Design review of a minibinder against Elstera FliJ

The target was the flagellar FliJ protein from Elstera: MSKSLKPLIRFRKFELDQRRRELRALEDLAAEIDASIVALDQEVANERRLAANDLLLARFWPTYAEWAKGRREELVQNRLQIGEQILKAEDAVTEAYRELKKFEVAEANRLAREKAEMERKAQIRLDEIAQVAHLRKDA

The starting binder was a 67-residue miniprotein: MDSDDDDDEDDEEELPPMLDELRRMIADGYDDRTIRALIKWIQKIAPDGSEDFREELRELVKEFLSR

Here is the predicted structure of the unmutated complex.
Amino acid sequence: MSKSLKPLIRFRKFELDQRRRELRALEDLAAEIDASIVALDQEVANERRLAANDLLLARFWPTYAEWAKGRREELVQNRLQIGEQILKAEDAVTEAYRELKKFEVAEANRLAREKAEMERKAQIRLDEIAQVAHLRKDA
Amino acid sequence: MDSDDDDDEDDEEELPPMLDELRRMIADGYDDRTIRALIKWIQKIAPDGSEDFREELRELVKEFLSR
């Protein structure tokens, strides 16, 4: 009698859930970086207006703007790296789902084979009972 | 001549002149809006600067806020 695959199915479902949590964490991080870029752009625009109306601030505007440019480049590079990790995490979720489905199909096939074997054994037992009853009657 | 990569540190090279100008602005009673903007810019550029720099900035901010 073959063994149930239900424990393996539970394990694969746990693995799928883990990959989904990892993907969500990366998506949350991407949203944080996107929000940081938006906030930086808004601040730079506001500070540019101040510098346009103040000669002393204008003196140091290039220094601030160069810092802001570098910070923005860092955020964009981080966002690109997270984007690549999201793609990999999406593939991992897809693969974990496919593995789960493979075990679900295998369990369904196992149950179908087990049912057919039990029906075959039940028929053999019924034939044996009839044969034994016949032999006792003749004996 | 420009170097290839790490001249992004040019922003930190400008920190001492910015701090000196901040000190002058506070002493001369410049417009509060201008002083606050320059403080913000310095804080953004060097949030973890040297201990001496951070202490000087902290003292200047205290002086400004106590006006």
């Amino acid at each position: 009698m073959s063994k149930s695959l239900k424990p393996l199915i539970r394990f694969r479902k746990f693995e799928l859930d883990q990959r989904r949590r990892e993907l969500r964490a990366l998506e949350d991080l991407a949203a944080e970086i996107d929000a940081s870029i938006v906030a930086l752009d808004q601040e730079v625009a506001n500070e540019r207006r101040l510098a346009a109306n103040d000669l002393l601030l204008a003196r140091f505007w290039p220094t601030y703007a160069e810092w802001a440019k570098g910070r923005r480049e860092e955020l964009v590079q981080n966002r690109l790296q997270i984007g690549e990790q999201i793609l990999k995490a999406e593939d991992a979720v897809t693969e974990a789902y496919r593995e789960l489905k493979k075990f679900e199909v295998a369990e369904a096939n196992r149950l179908a084979r087990e049912k057919a074997e039990m029906e075959r054994k039940a028929q053999i037992r019924l034939d044996e009972i009839a044969q034994v009853a016949h032999l006792r009657k003749d004996a | 001549m420009d170097s290839d990569d790490d001249d992004d540190e040019d922003d930190e090279e400008e920190l001492p002149p910015m701090l000196d100008e901040l000190r002058r602005m506070i002493a001369d009673g410049y417009d509060d809006r201008t002083i606050r903007a320059l403080i913000k810019w310095i804080q953004k550029i060097a949030p973890d600067g040297s201990e001496d720099f951070r202490e000087e900035l902290r003292e200047l901010v205290k002086e400004f806020l106590s006006r």

Every structure and outcome described here reflects a computational prediction of the interface, and none was measured in a laboratory.

The first candidate, L38F/I45T, ranked far worse than the starting design. Both positions lay in binder helix 2, where L38 grazed target L57 and F60, and I45 rested against target T63 and W67. The variant could not be placed reliably on the target. Phenylalanine may have crowded position 38, or the smaller, polar threonine may have covered W67 poorly.

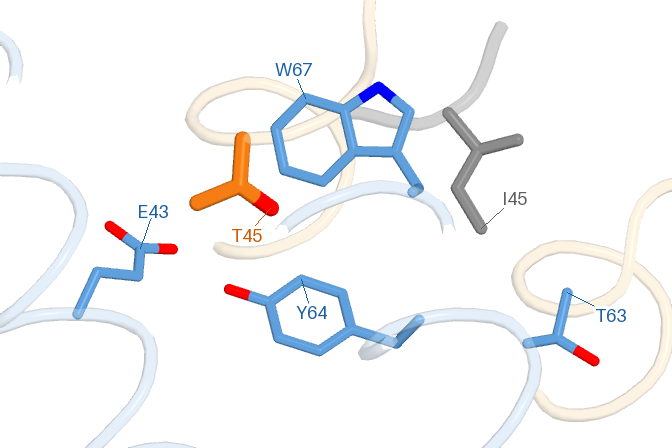
I45T laid onto the earlier pose near target E43, T63, Y64 and W67, with the old side chain gray, the new one orange and target residues blue. The close-ups each come from a single predicted structure, whose polar contacts are dashed; the discussion ignores those that don't recur across predictions.

E14G/L38S gave a large predicted loss against the starting design. Binder E14, in helix 1, had no stable target contact, and L38 made only glancing ones, yet the binding arrangement became uncertain. Glycine tends to destabilize helices and serine removes hydrophobic bulk, so the damage may have been to the binder's own fold.

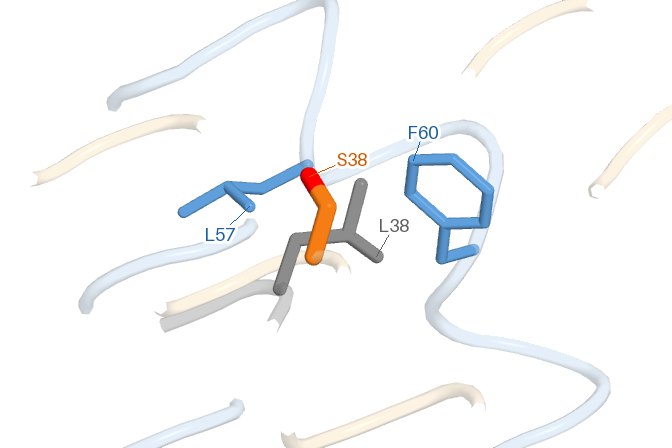
L38S beside target L57 and F60.

K40L/K44L was predicted to weaken binding greatly. In binder helix 2, K40 had formed a salt bridge with target E47, while K44 paired with target E43, lay against W67 and shared a backbone hydrogen bond with it. No dependable complex emerged with the leucines. Removing both positive charges opposite an acidic patch was a plausible cause, although neither replacement was tested alone.

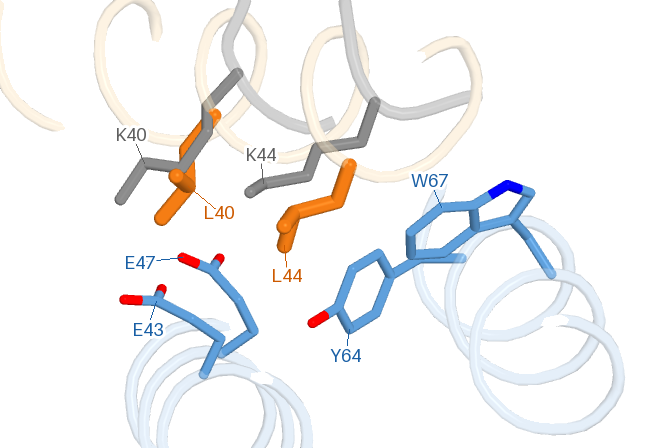
K40L and K44L with target E43, E47, Y64 and W67.

With L38M/W41R, the modelled interface deteriorated severely. Binder W41, in helix 2, had nestled among target E47, L57, F60, W61 and Y64 and hydrogen-bonded to E47, whereas L38 made only light contact. The variant had no well-defined placement. A flexible, charged arginine was probably a poor substitute for a broad ring in this largely aromatic site, though L38M may have contributed.

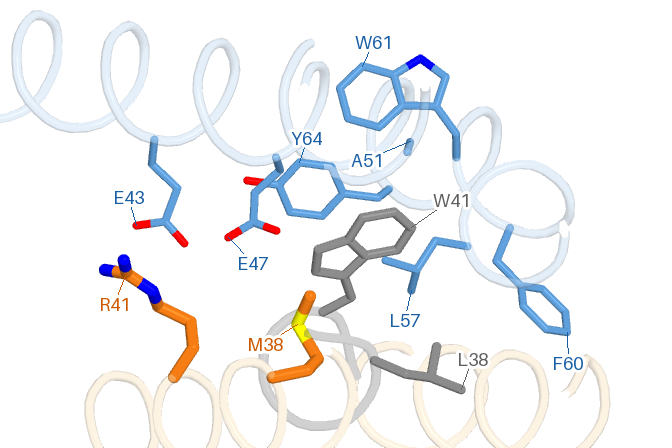
W41R and L38M laid onto the earlier pose, among target residues including E47, L57, F60, W61 and Y64.

P47E/F53T ranked better than the starting design and became the running best. Binder position 47, in helix 2, held no stable contact before or after. In helix 3, F53 had also lacked one, while T53 brushed target T63, E66 and W67. The binder shifted, bringing its T34 against target L56 and its L38 and L57 against target F60. Binder M18 and E21 left F60, and E21 lost its salt bridge to target R59. The benefit may have come from this reseating, since the new side chains made so little contact themselves.

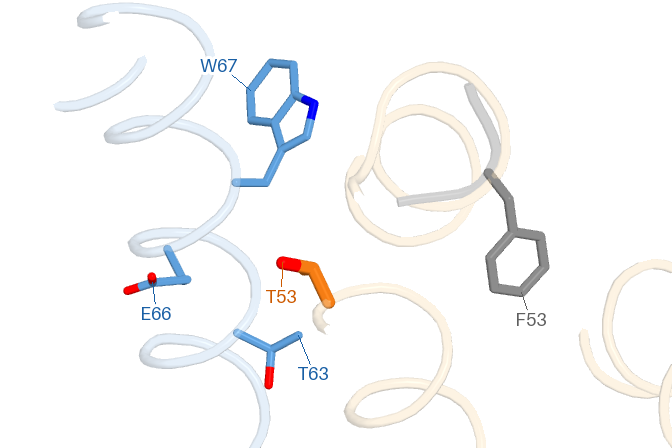
F53T near target T63, E66 and W67, with the old binder laid onto the new pose.

Predicted affinity was lower for E21Q/K44P than for the running best. In binder helix 1, Q21 reached target F60, which E21 no longer did. Binder P44 kept contact with target W67 but gave up the salt bridge to E43. As the pose moved, binder K40 picked up E43, while T34 lost its packing against target D54 and L56. The missing charge and proline's tendency to distort helices may have outweighed the new contacts.

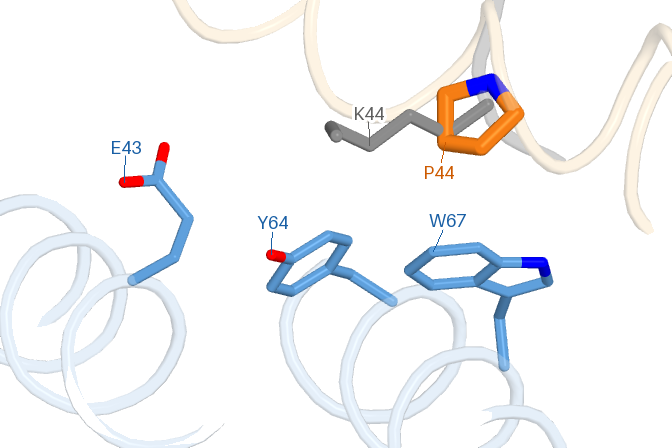
K44P with target E43, Y64 and W67.

Y30M/W41L produced a large predicted loss. The binder's loop residue Y30 had no persistent contact in the running best, but W41 still occupied its aromatic site and hydrogen-bonded to target E47. The variant could not be positioned with confidence. Leucine is hydrophobic but offers neither tryptophan's broad surface nor its hydrogen bond donor, making W41L the likelier cause.

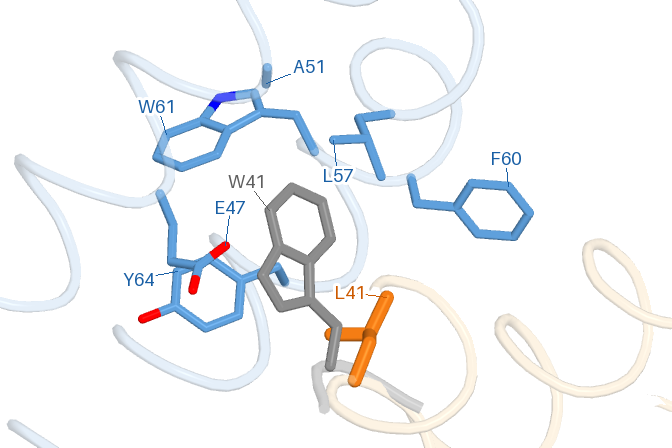
W41L among target E47, A51, L57, F60, W61 and Y64.

D6E/K40R was predicted to strengthen binding, and both replacements were carried forward. Binder position 6, in helix 1, had no lasting contact in either form. R40 retained the salt bridge that K40 had made with target E47, and arginine's broad charged group may have offered better geometry for it. The only addition elsewhere was a like-charge approach of binder D48 to target E74, so the contacts did not clearly explain the gain.

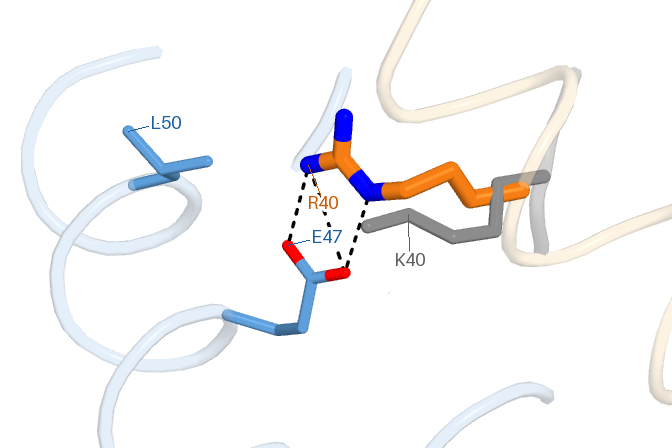
K40R beside target E47 and L50.

R40M/E63V left predicted affinity about unchanged and was not kept. Binder M40 lay against target E43 and E47 without a salt bridge, and V63, in helix 3, lost the bridge from E63 to target R59. The binder moved, bringing its E14 onto target T63 and its P17 and M18 onto target F60. This added packing may have offset the lost charge pairs.

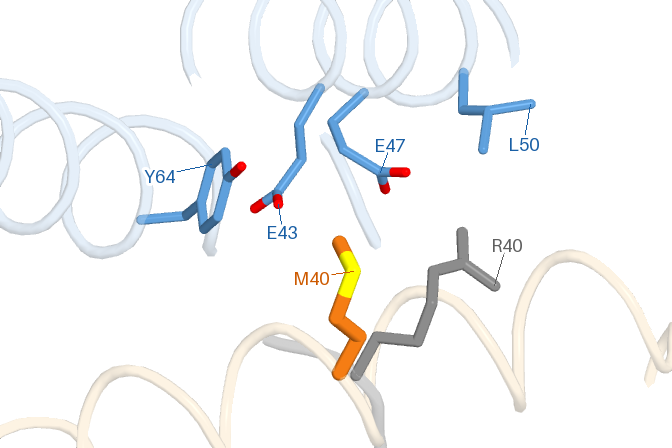
R40M with target E43, E47, L50 and Y64.

R40V/E56F ranked worse than the running best. Binder V40 only skimmed target E43 and made no bridge to E47. In binder helix 3, F56 removed the like-charge approach of E56 to target E66 but found no contact of its own, and the pose shifted. Valine's short reach and low helix preference may have cost more than the relief of repulsion returned.

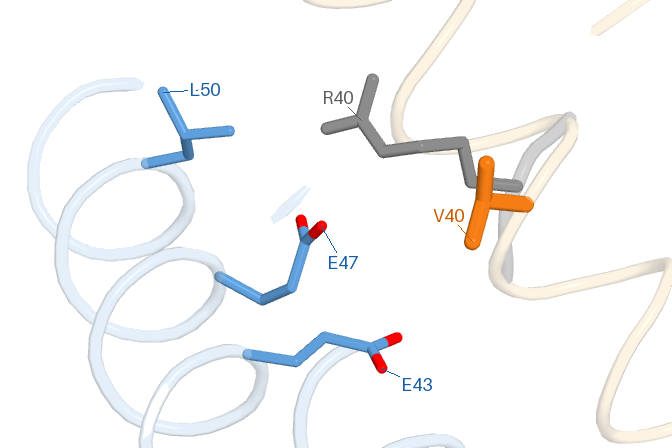
R40V near target E43, E47 and L50.

For R40W/T53Y, the result was a predicted loss. Binder W40 exchanged the salt bridge with target E47 for packing and a hydrogen bond with E43, while Y53 lost the light contacts of T53. In the altered pose, binder L38 withdrew from target L56 and L57. Either large ring could have disturbed how the helices sat on the target.

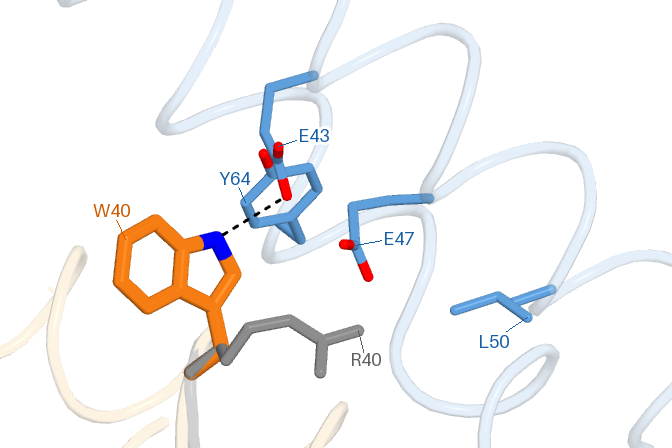
R40W alongside target E43, E47, L50 and Y64.

Predicted affinity was far lower with R40H/F64I. Like tryptophan, binder H40 touched and hydrogen-bonded to target E43 in place of the E47 bridge. Binder F64, in helix 3, had leaned on target L56, whereas I64 made no stable contact, and the binder shifted. Because histidine and tryptophan made similar contacts, the steeper fall suggested a cost from F64I, although no candidate isolated it.

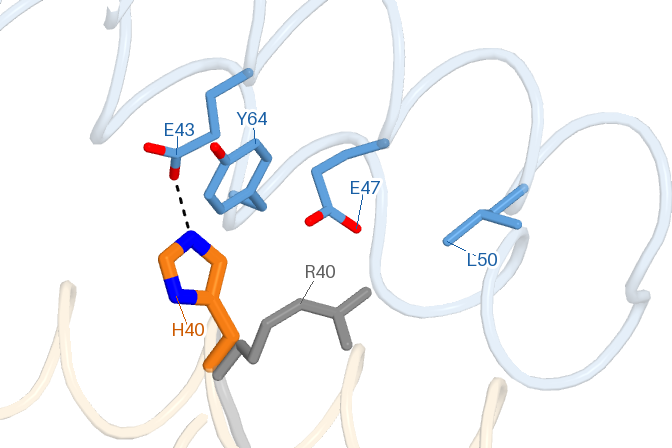
R40H with target E43, E47, L50 and Y64.

With T34A/E63R, the modelled interface improved, and this candidate became the running best. Binder T34, in helix 2, had hydrogen-bonded to target D54 and contacted D54, L56 and L57; A34 kept only L57. Binder R63 lost the salt bridge to target R59 and found no new partner. The gain therefore seemed to come from the accompanying shift, which set binder E14 against target T63 and binder P17 and M18 against target F60. It also drew binder D31 away from the like-charged target D54, while L38 lost its packing against target L56 and L57.

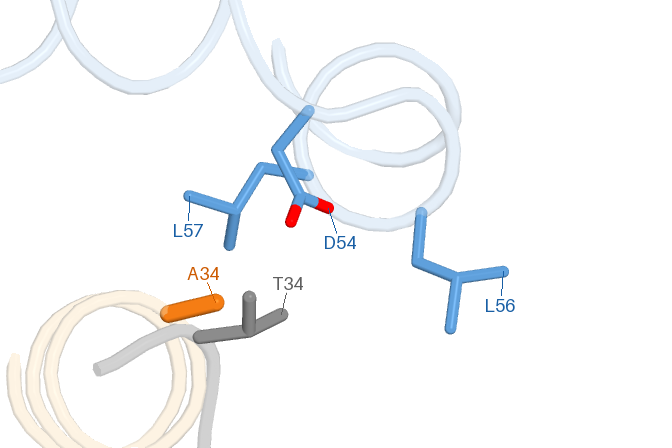
T34A beside target D54, L56 and L57.

E14Q/W41L ranked far worse than the new running best. Binder E14 had touched target T63, and W41 had retained its aromatic contacts and its hydrogen bond to target E47. No reliable binding mode remained. Leucine at 41 had now fared this way with two different companion replacements, strengthening the inference that the site needed tryptophan.

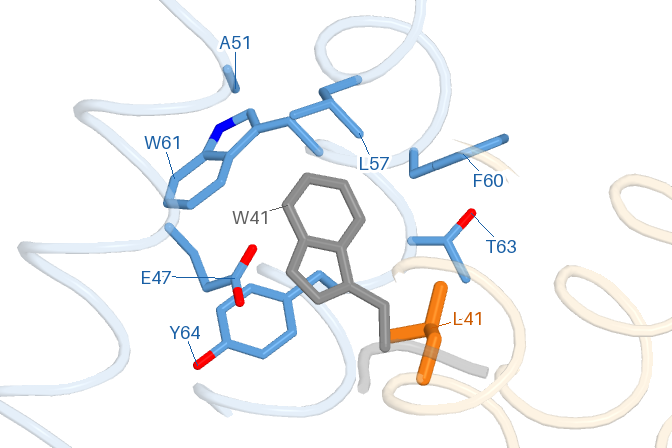
W41L amid target residues including E47, L57, F60, W61, T63 and Y64.

A34M/K44M was predicted to weaken binding sharply. Binder A34 had sat against target L57, and K44 had engaged target E43 and W67; the variant's placement was uncertain. Methionine resembles lysine in length but cannot form a salt bridge, which fitted the losses seen with leucine and proline at 44. Added bulk at 34 may also have interfered.

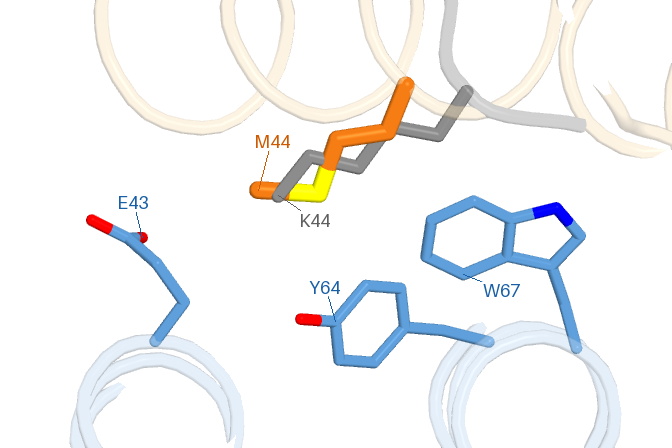
K44M near target E43, Y64 and W67.

E14Q/Y30E brought a large predicted loss. Binder Y30 had by then settled against target D54 and L56, with a hydrogen bond to D54. E30 kept none of this, and Q14 lost the contact with target T63. The pose changed, separating binder P17 from target F60 and binder E21 from target L56. Exchanging an aromatic ring for a negative charge near D54 was a plausible cause, though E14Q could not be excluded.

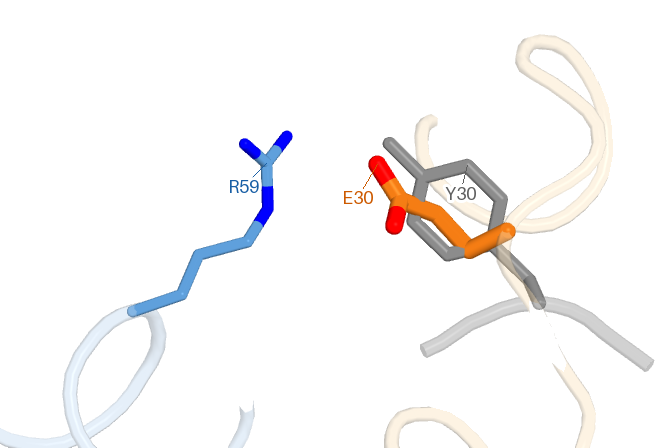
Y30E and target R59, with the old binder laid onto the new pose.

L38Y/I45E made the modelled interface deteriorate greatly. Binder L38 had lightly met target L57 and F60, and I45 had covered target T63 and W67, but the variant gave no trustworthy pose. Glutamate probably suited that packing site poorly, much as polar threonine may have, and tyrosine may not have fitted at 38.

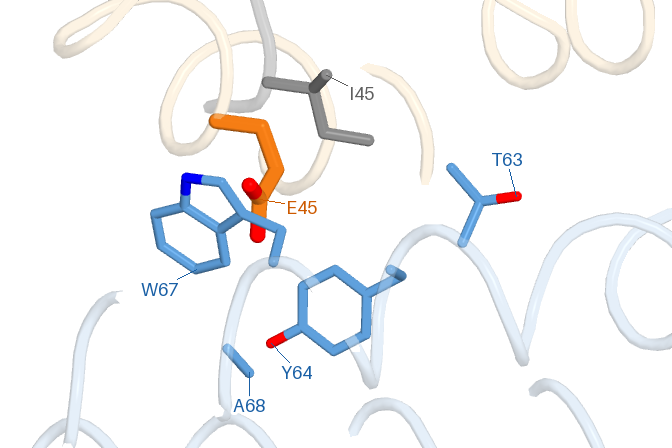
I45E laid onto the earlier pose near target T63, Y64, W67 and A68.

The overall best design carried D6E/T34A/K40R/P47E/F53T/E63R and ranked far better than the start: MDSDDEDDEDDEEELPPMLDELRRMIADGYDDRAIRALIRWIQKIAEDGSEDTREELRELVKRFLSR

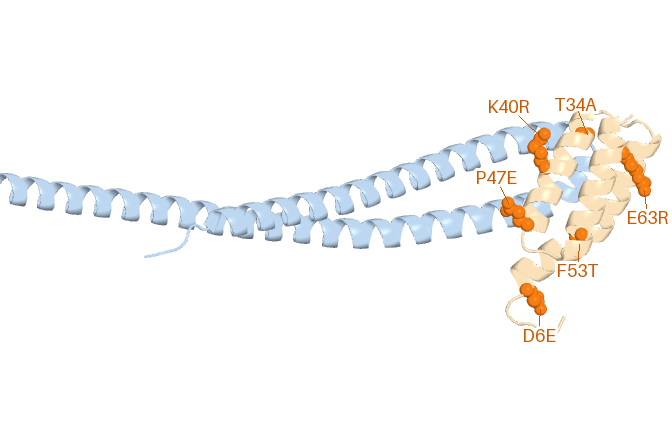
The whole final complex, with the target pale blue, the binder pale orange and side chains that differ from the start as orange spheres.

The predictions favored an interface centered on binder helix 2. Its anchor was a tryptophan at 41, set among target L57, F60, W61 and Y64 and hydrogen-bonded to target E47. Around it, they favored lysine at 44 for target E43 and W67, hydrophobic isoleucine at 45 for target T63 and W67, and small alanines at 34 and 37 against target L57. Position 40 appeared to suit a long, flexible side chain: arginine paired with target E47, and a methionine candidate ranked about level. On the flank, binder E14 met target T63, binder P17, M18 and E21 covered target F60, and E21 paired with target R59. Binder M25 and the aromatic Y30 covered target L56, with Y30 also bonding to target D54.

The predictions disfavored candidates that replaced binder W41 or L38, removed the charge at 44, made 45 polar, put valine or a ring at 40, made 30 acidic, or shrank F64. Because replacements always came in pairs, these preferences remained inferences. The predicted gains came with changes around an intact L38, W41, K44 and I45, and with a positive charge kept at 40.